Client: The target is an antibiotic biosynthesis monooxygenase from Agromyces, possibly just one domain of it, and the binder is a 68-residue minibinder.

Target sequence: MSAPIVFISHFRVKDLAAYERMAPEAVRRLQAEKPQTAAFLHYLDREESRLTIIHLFADADALDRHLEGAETRGEQAGQVMEREAWEIYGPASDQAQTTMRRQAESAGVPLTAHAEYIAGFVRLA

Starting binder: MNAANMSDEELDALVDELLEEAQRRNPAYKGFTKKDVSPGEAGLMAYLFYGDASPADVKAVSDYLARQ

Here is the predicted structure of the unmutated complex.
């Protein structure tokens, strides 16, 4: 039984209207390109102009597949938002940990990691 | 896409094409002209609508609008 992995990214949104107009297409494209990304959920705080994106992965391999192309996706998101912080929960692969730490350092954002899964479940219907 | 090597005239035509595509995909863009689209939004259009847009292509599109 593999432990699920949760990745949470936090942004300050520079252009709310542009983000809102482009978000459906960004979500649709990621849904098509990343079939192993189990959840990709965008939550907006309009008053603070902050966006939180919550990702869910069944295992480390699913996260590894998601991370392919992530540096470019993050750079292009920079057109309308600034990266603020990342959180990762669960046992990411060694390669994923290395990649995420490097990208967080390059972006100047803190990365908080909690590798040990104890227990839980996901149910949406 | 090879926007990084386009003239300003070619980039202007590309931005027209991007806006038309945005309008086909999303009713929120109905009535928009190029003046309604920020440099960053145009860059994202290029990235999201074209699977082969490089970071340099995206920058070329956004820089074009920024200098307008």
């Amino acid at each position: 039984m593999s432990a699920p992995i949760v990745f949470i990214s936090h942004f300050r949104v520079k252009d709310l209207a542009a983000y809102e107009r482009m978000a459906p297409e960004a979500v649709r494209r990621l849904q098509a390109e990343k079939p192993q990304t189990a959840a990709f959920l965008h939550y907006l705080d309009r008053e603070e102009s902050r966006l939180t994106i919550i990702h869910l992965f069944a295992d480390a391999d699913a996260l590894d597949r998601h991370l392919e192309g992530a540096e470019t996706r993050g750079e292009q998101a920079g057109q309308v938002m600034e990266r603020e912080a990342w959180e990762i929960y669960g046992p990411a692969s060694d390669q994923a940990q290395t990649t995420m730490r490097r990208q967080a350092e390059s972006a100047g954002v803190p990365l908080t990691a909690h590798a040990e899964y104890i227990a839980g479940f996901v149910r949406l219907a | 896409m090879n926007a990084a090597n386009m003239s300003d005239e070619e980039l202007d035509a590309l931005v027209d094409e991007l806006l038309e595509e945005a309008q086909r995909r999303n009713p929120a863009y109905k009535g928009f002209t190029k003046k309604d689209v920020s440099p960053g939004e145009a860059g994202l259009m290029a990235y999201l609508f074209y699977g082969d847009a490089s970071p340099a292509d995206v920058k070329a599109v956004s820089d074009y609008l920024a200098r307008q």

How does the starting design sit?

Consultant: Every structure and effect I describe is computed rather than measured. In the model, the binder's second helix lies against a largely helical face of the target. Binder residues Leu44, Met45, Leu48 and Phe49 gather around target Met22, while binder Tyr47 reaches target Arg29, Thr72, Arg73 and Gln76. The binder's Ala28, Tyr29 and Phe32, all in a loop, rest against target Arg21. Salt bridges join binder Glu41 to that arginine and binder Arg25 to target Glu25.

Client: Can you tell me whether Lys35Asp improves or worsens binding?

Consultant: Neither; it looks neutral in the prediction. Neither lysine nor aspartate makes a lasting target contact from this binder loop position, which probably explains why reversing the charge matters so little. Lys35 stays.

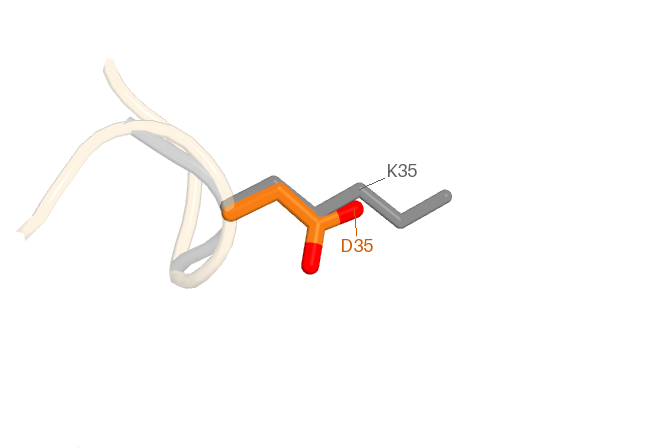
Lys35Asp, with the old side chain in gray and the new in orange; target residues, blue in these close-ups, are too distant to appear here. Each close-up shows one of several predicted models, with close polar atoms joined by dashes; only those that persist from model to model count as bonds in the text.

Client: What does Ser62Val do to binding?

Consultant: It strengthens predicted binding and gives us a new best design so far. Serine and valine both only graze target Gln79 from the binder's third helix, so the contacts leave the gain unexplained.

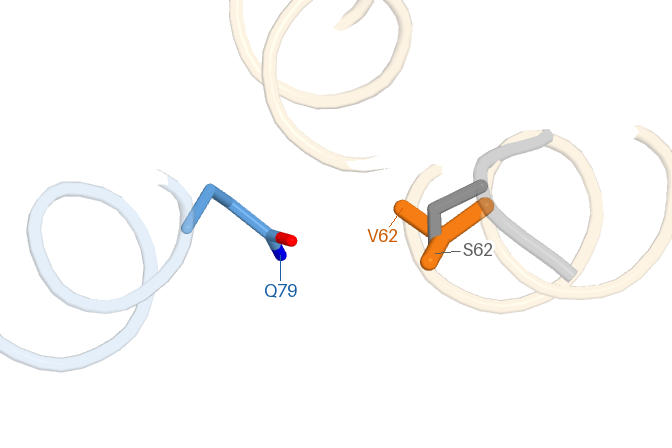
Ser62Val beside target Gln79.

Client: With Glu41Pro, would the binder hold the target more or less firmly?

Consultant: Far less firmly, according to the model, which finds no reliable placement for it. Binder Glu41, early in the second helix, lies against target Ala18 and pairs with target Arg21. Proline cannot form that salt bridge and also constrains the backbone, and either could contribute. Glu41 stays.

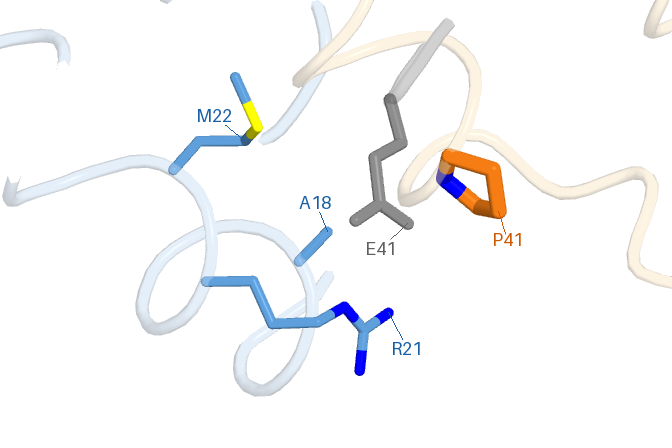
Glu41Pro, overlaid on the earlier design's pose, with target Ala18, Arg21 and Met22.

Client: Would you expect Tyr47Arg to loosen or tighten the hold?

Consultant: I would expect it to loosen greatly, so Tyr47 stays. This second-helix tyrosine rests on target Thr72 and Gln76 and shares a backbone hydrogen bond with target Arg29. Arginine gains a salt bridge to target Glu33 and a hydrogen bond to Gln76, but brings positive charge close to Arg29. Elsewhere, binder Pro55 picks up target Thr72 and binder Leu44 loses target Gln79. Repulsion and the missing ring may outweigh the new polar bonds.

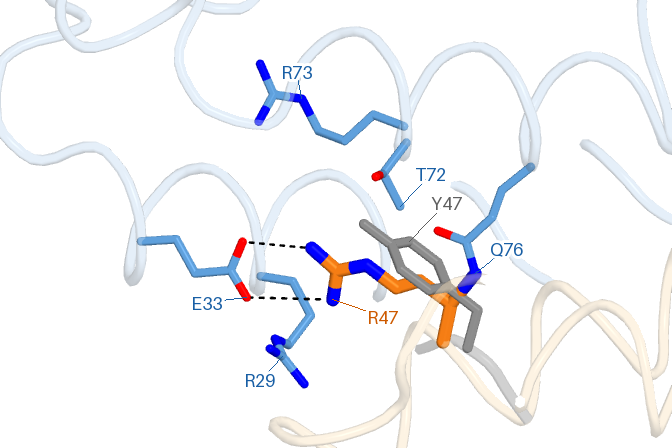
Tyr47Arg among target Arg29, Glu33, Thr72, Arg73 and Gln76.

Client: How does Val58Phe compare in affinity with the best design so far?

Consultant: Its predicted affinity falls short, and it is set aside. Valine, in the binder's third helix, sits against target Gln76, and phenylalanine reaches target Gln79 as well. Touching more of the target need not mean fitting better, and the ring may be too bulky beside these polar residues.

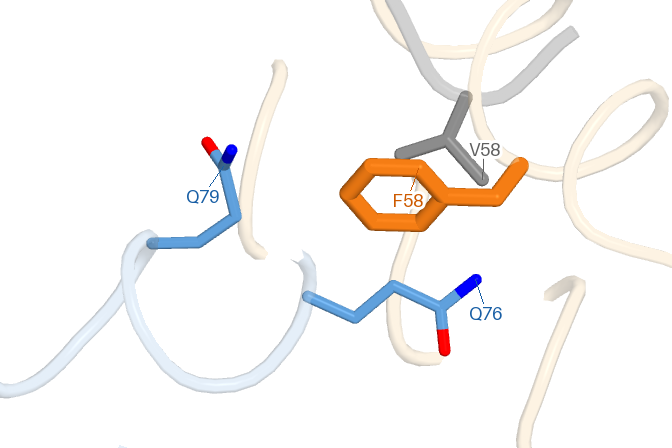
Val58Phe with target Gln76 and Gln79.

Client: Does Val58Leu improve or worsen binding?

Consultant: It worsens binding in the prediction. Leucine meets target Gln76 just as valine does, so the contacts offer no clear cause. Both larger replacements fare worse, which suggests that a compact side chain suits this spot. Val58 stays.

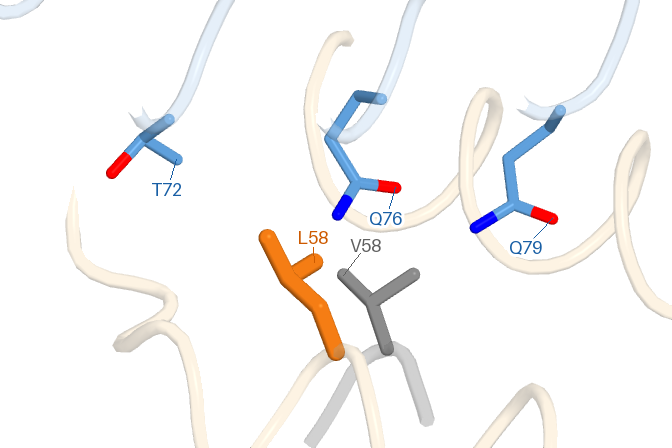
Val58Leu near target Thr72, Gln76 and Gln79.

Client: What is the effect of Asn26Asp?

Consultant: It weakens modelled binding, so Asn26 stays. From the binder's loop, asparagine hydrogen-bonds to the backbone of target Arg21, whereas aspartate only brushes that residue. Aspartate's side chain cannot donate a hydrogen bond as asparagine's can, which may explain the loss. A new contact between binder Glu41 and target Met22 does not make up for it.

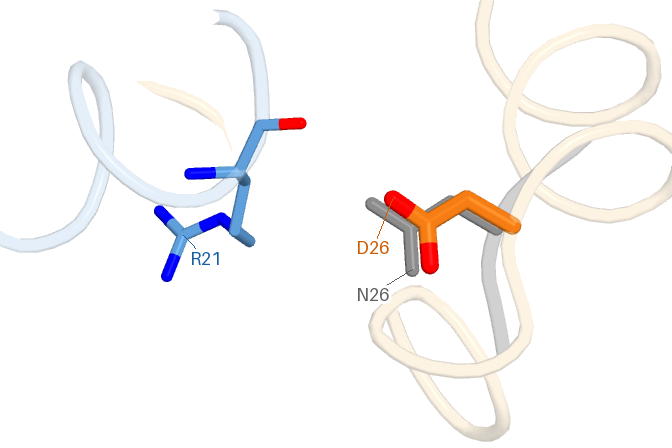
Asn26Asp next to target Arg21.

Client: Would Ala28Ile make the grip firmer or weaker?

Consultant: Firmer, by the prediction, and this becomes the best design so far, with Val62 retained. Both residues lean on target Arg21 from the binder's loop, but isoleucine offers more nonpolar surface and plausibly covers the arginine's hydrocarbon stem better. Binder Ser38 also gains a hydrogen bond to target Asp15, so some of the benefit may be indirect.

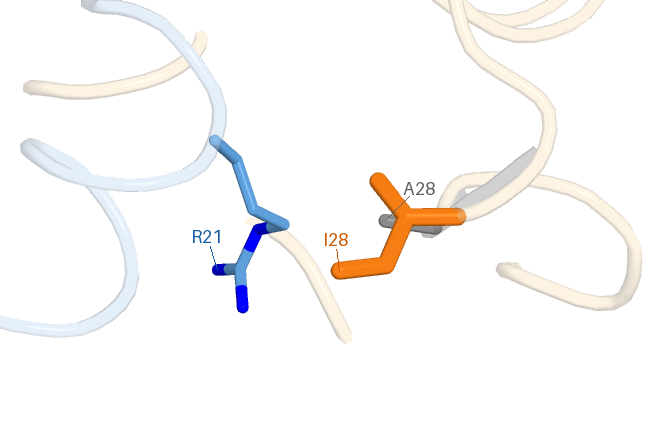
Ala28Ile next to target Arg21.

Client: Would you expect Leu44Arg to tighten or loosen the hold?

Consultant: It is predicted to loosen it severely, leaving no dependable bound arrangement. Leu44, in the binder's second helix, nestles against target Met22, Gln79 and Val80. Burying a long, charged side chain in that largely nonpolar patch is probably costly. Leu44 stays.

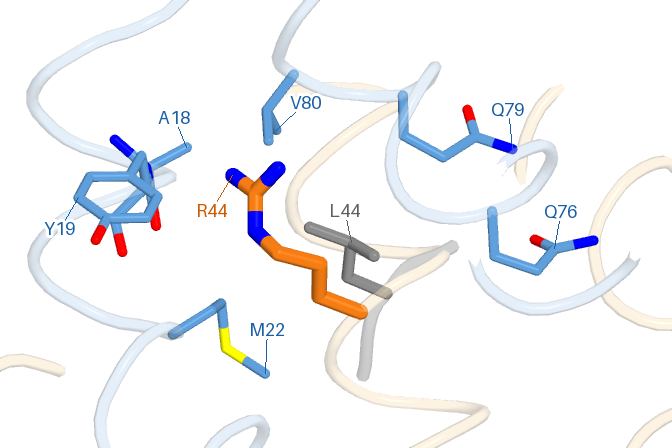
Leu44Arg, overlaid on the earlier design's pose, with target residues including Met22, Gln79 and Val80.

Client: Where does Glu41Gln stand against the best design so far?

Consultant: Far below it in predicted affinity, and the model cannot settle on how it docks. Glutamine keeps nearly the shape that glutamate presents to target Ala18, but lacks the charge that pairs with target Arg21. Taken with the proline result, this points to the salt bridge as the important feature. Glu41 stays.

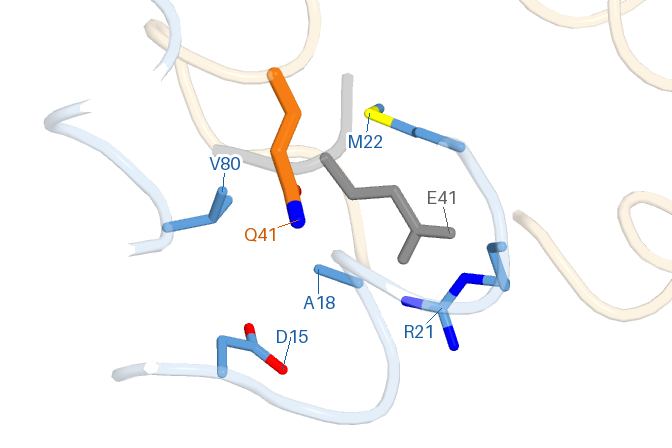
Glu41Gln with target residues including Asp15, Ala18 and Arg21.

Client: Can you tell me whether Phe49Met helps or hurts binding?

Consultant: It hurts predicted binding, so Phe49 stays. The ring, on the binder's second helix, covers target Met22 and Glu25, while methionine keeps only Glu25. Binder Tyr47 gains contact with target Arg73, but binder Ser38 loses its bond to target Asp15. A flexible chain seems a poor substitute for a broad ring against Met22.

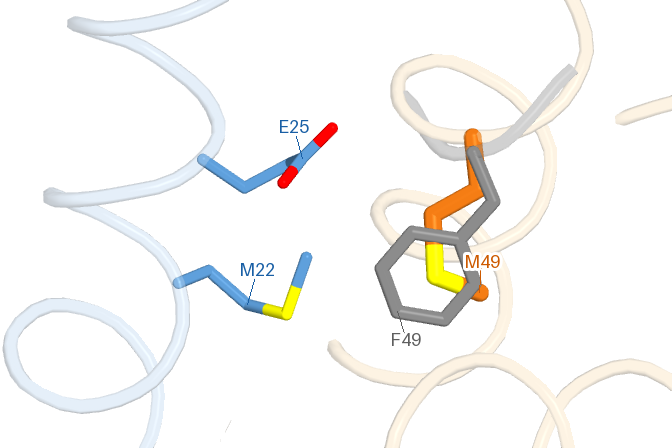
Phe49Met with target Met22 and Glu25.

Client: What does Arg25Asn do to binding?

Consultant: It weakens it sharply in the model. Arg25, in the binder's first helix, lies along target Glu25 and forms a salt bridge with it, despite the like charge of target Arg28 nearby. The short, neutral asparagine hardly reaches Glu25, although binder Tyr47 gains target Arg73. The salt bridge appears well worth the neighbouring repulsion, and Arg25 stays.

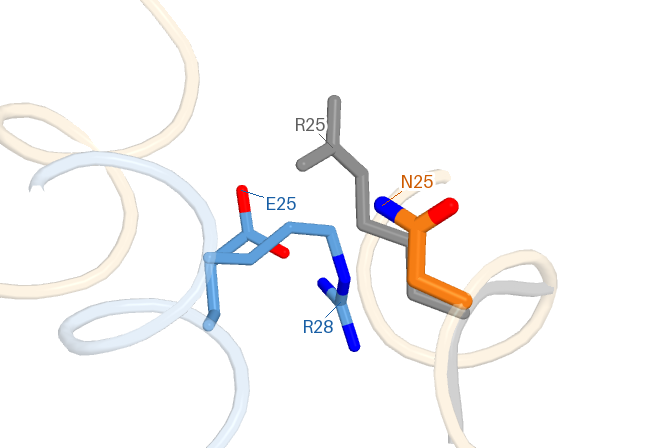
Arg25Asn with target Glu25 and Arg28.

Client: With Gly40Met, would the binder hold on more or less firmly?

Consultant: More firmly, the model predicts, so Met40 joins Ile28 and Val62 in the best design so far. Glycine, early in the binder's second helix, only skims target Gln79. Methionine reaches target Val13, Asp15, Tyr19 and Val80, apparently filling a mostly nonpolar recess that glycine leaves empty. Its neighbours adjust: binder Leu44 trades target Gln79 for Tyr19, and binder Tyr47 trades target Thr72 for Ala77. The gain comes even though binder Glu41 now sits near the like charge of target Asp15.

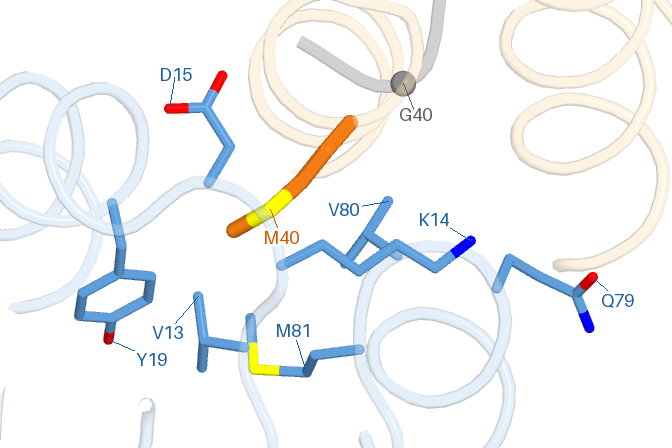
Gly40Met among target residues including Val13, Asp15, Tyr19 and Val80.

Client: Would you expect Phe32Asp to loosen or tighten the hold?

Consultant: The computed hold loosens greatly, so Phe32 stays. In the binder's loop, aspartate replaces the ring's packing on target Arg21 with a salt bridge to it. Binder Glu41 is no longer close to target Asp15, but binder Leu44 loses target Tyr19. Arg21 already has an acidic partner in Glu41 and probably benefits more from aromatic cover. The ring may also support the loop's shape.

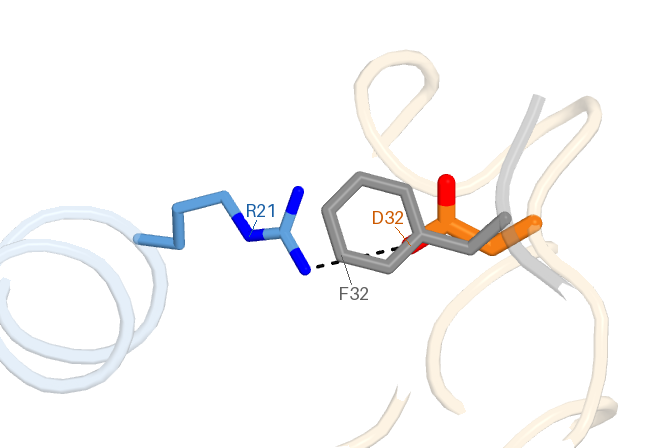
Phe32Asp next to target Arg21.

Client: How does Phe49Lys compare with the best design so far?

Consultant: It falls far short in expected affinity and is set aside. Lysine might seem a natural partner for target Glu25, yet it keeps neither of the ring's contacts, with that residue or with Met22. Binder Arg25, Leu44 and Met45 also lose their packing on target Glu25, Tyr19 and Met22, respectively. The ring may help seat the whole surrounding patch.

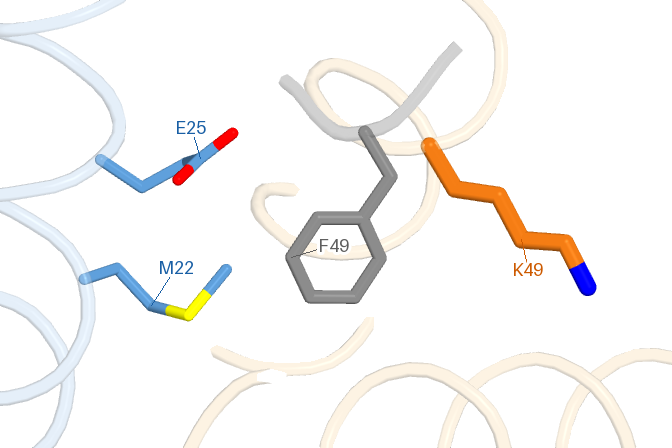
Phe49Lys with target Met22 and Glu25.

Client: Does Phe49Arg improve or worsen binding?

Consultant: It worsens predicted binding greatly, with no trustworthy pose from which to read new contacts. Nonpolar methionine costs less at this binder position than either charged residue, so covering target Met22 and Glu25 with a hydrophobic surface seems to matter more than offering Glu25 a countercharge. Phe49 stays.

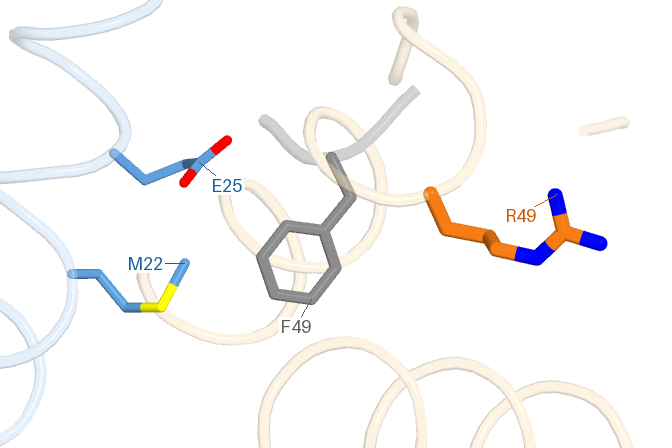
Phe49Arg, overlaid on the earlier design's pose, with target Met22 and Glu25.

Client: What does Lys59Arg do to binding?

Consultant: Nothing notable; predicted binding holds steady. Both side chains touch target Gln79 from the binder's third helix, and arginine adds a hydrogen bond to it. That bond may be little better than the ones water would supply. Lys59 stays.

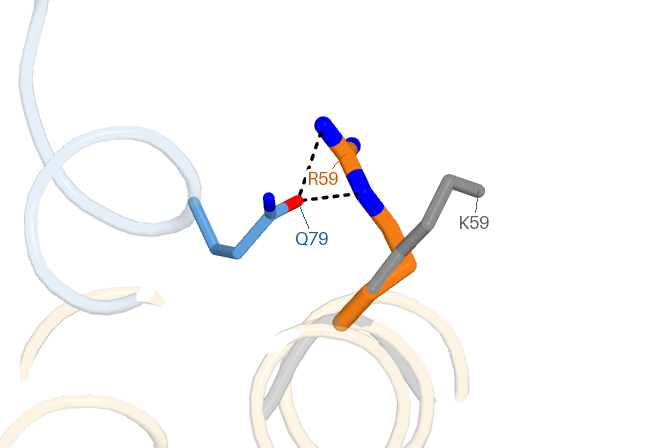
Lys59Arg beside target Gln79.

Client: Which design is best overall?

Consultant: The one carrying Ala28Ile + Gly40Met + Ser62Val. It is predicted to bind far better than the starting design, and the model is confident in its interface.

Final binder: MNAANMSDEELDALVDELLEEAQRRNPIYKGFTKKDVSPMEAGLMAYLFYGDASPADVKAVVDYLARQ

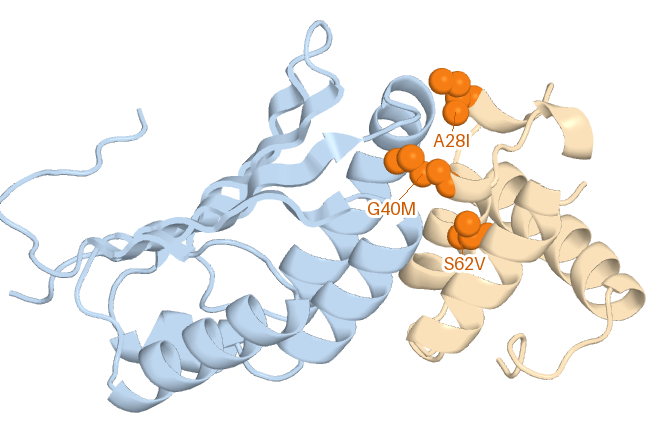
The final complex, with the target in pale blue, the binder in pale orange and the side chains at Ile28, Met40 and Val62 as orange spheres.

Client: So what does this target want from a binder?

Consultant: The predictions favor nonpolar cover around target Met22, supplied by binder Leu44 and Phe49, with Tyr29, Met45 and Leu48 also in contact. They favor extending that cover toward target Val13, Tyr19 and Val80 with a long nonpolar side chain such as binder Met40, and keeping the ring of binder Tyr47 against target Gln76 and Ala77.

They also favor two salt bridges, binder Glu41 to target Arg21 and binder Arg25 to target Glu25, with binder Ile28 and Phe32 flanking Arg21. Asparagine is preferred to aspartate at binder position 26, and valine to serine at 62, though the latter is unexplained. Binder positions 35 and 59 tolerate the swaps tried.

What they disfavor is removing either bridging charge, enlarging binder Val58, or replacing the binder's Phe32, Leu44, Tyr47 or Phe49 with a charged residue, even where that creates a new salt bridge.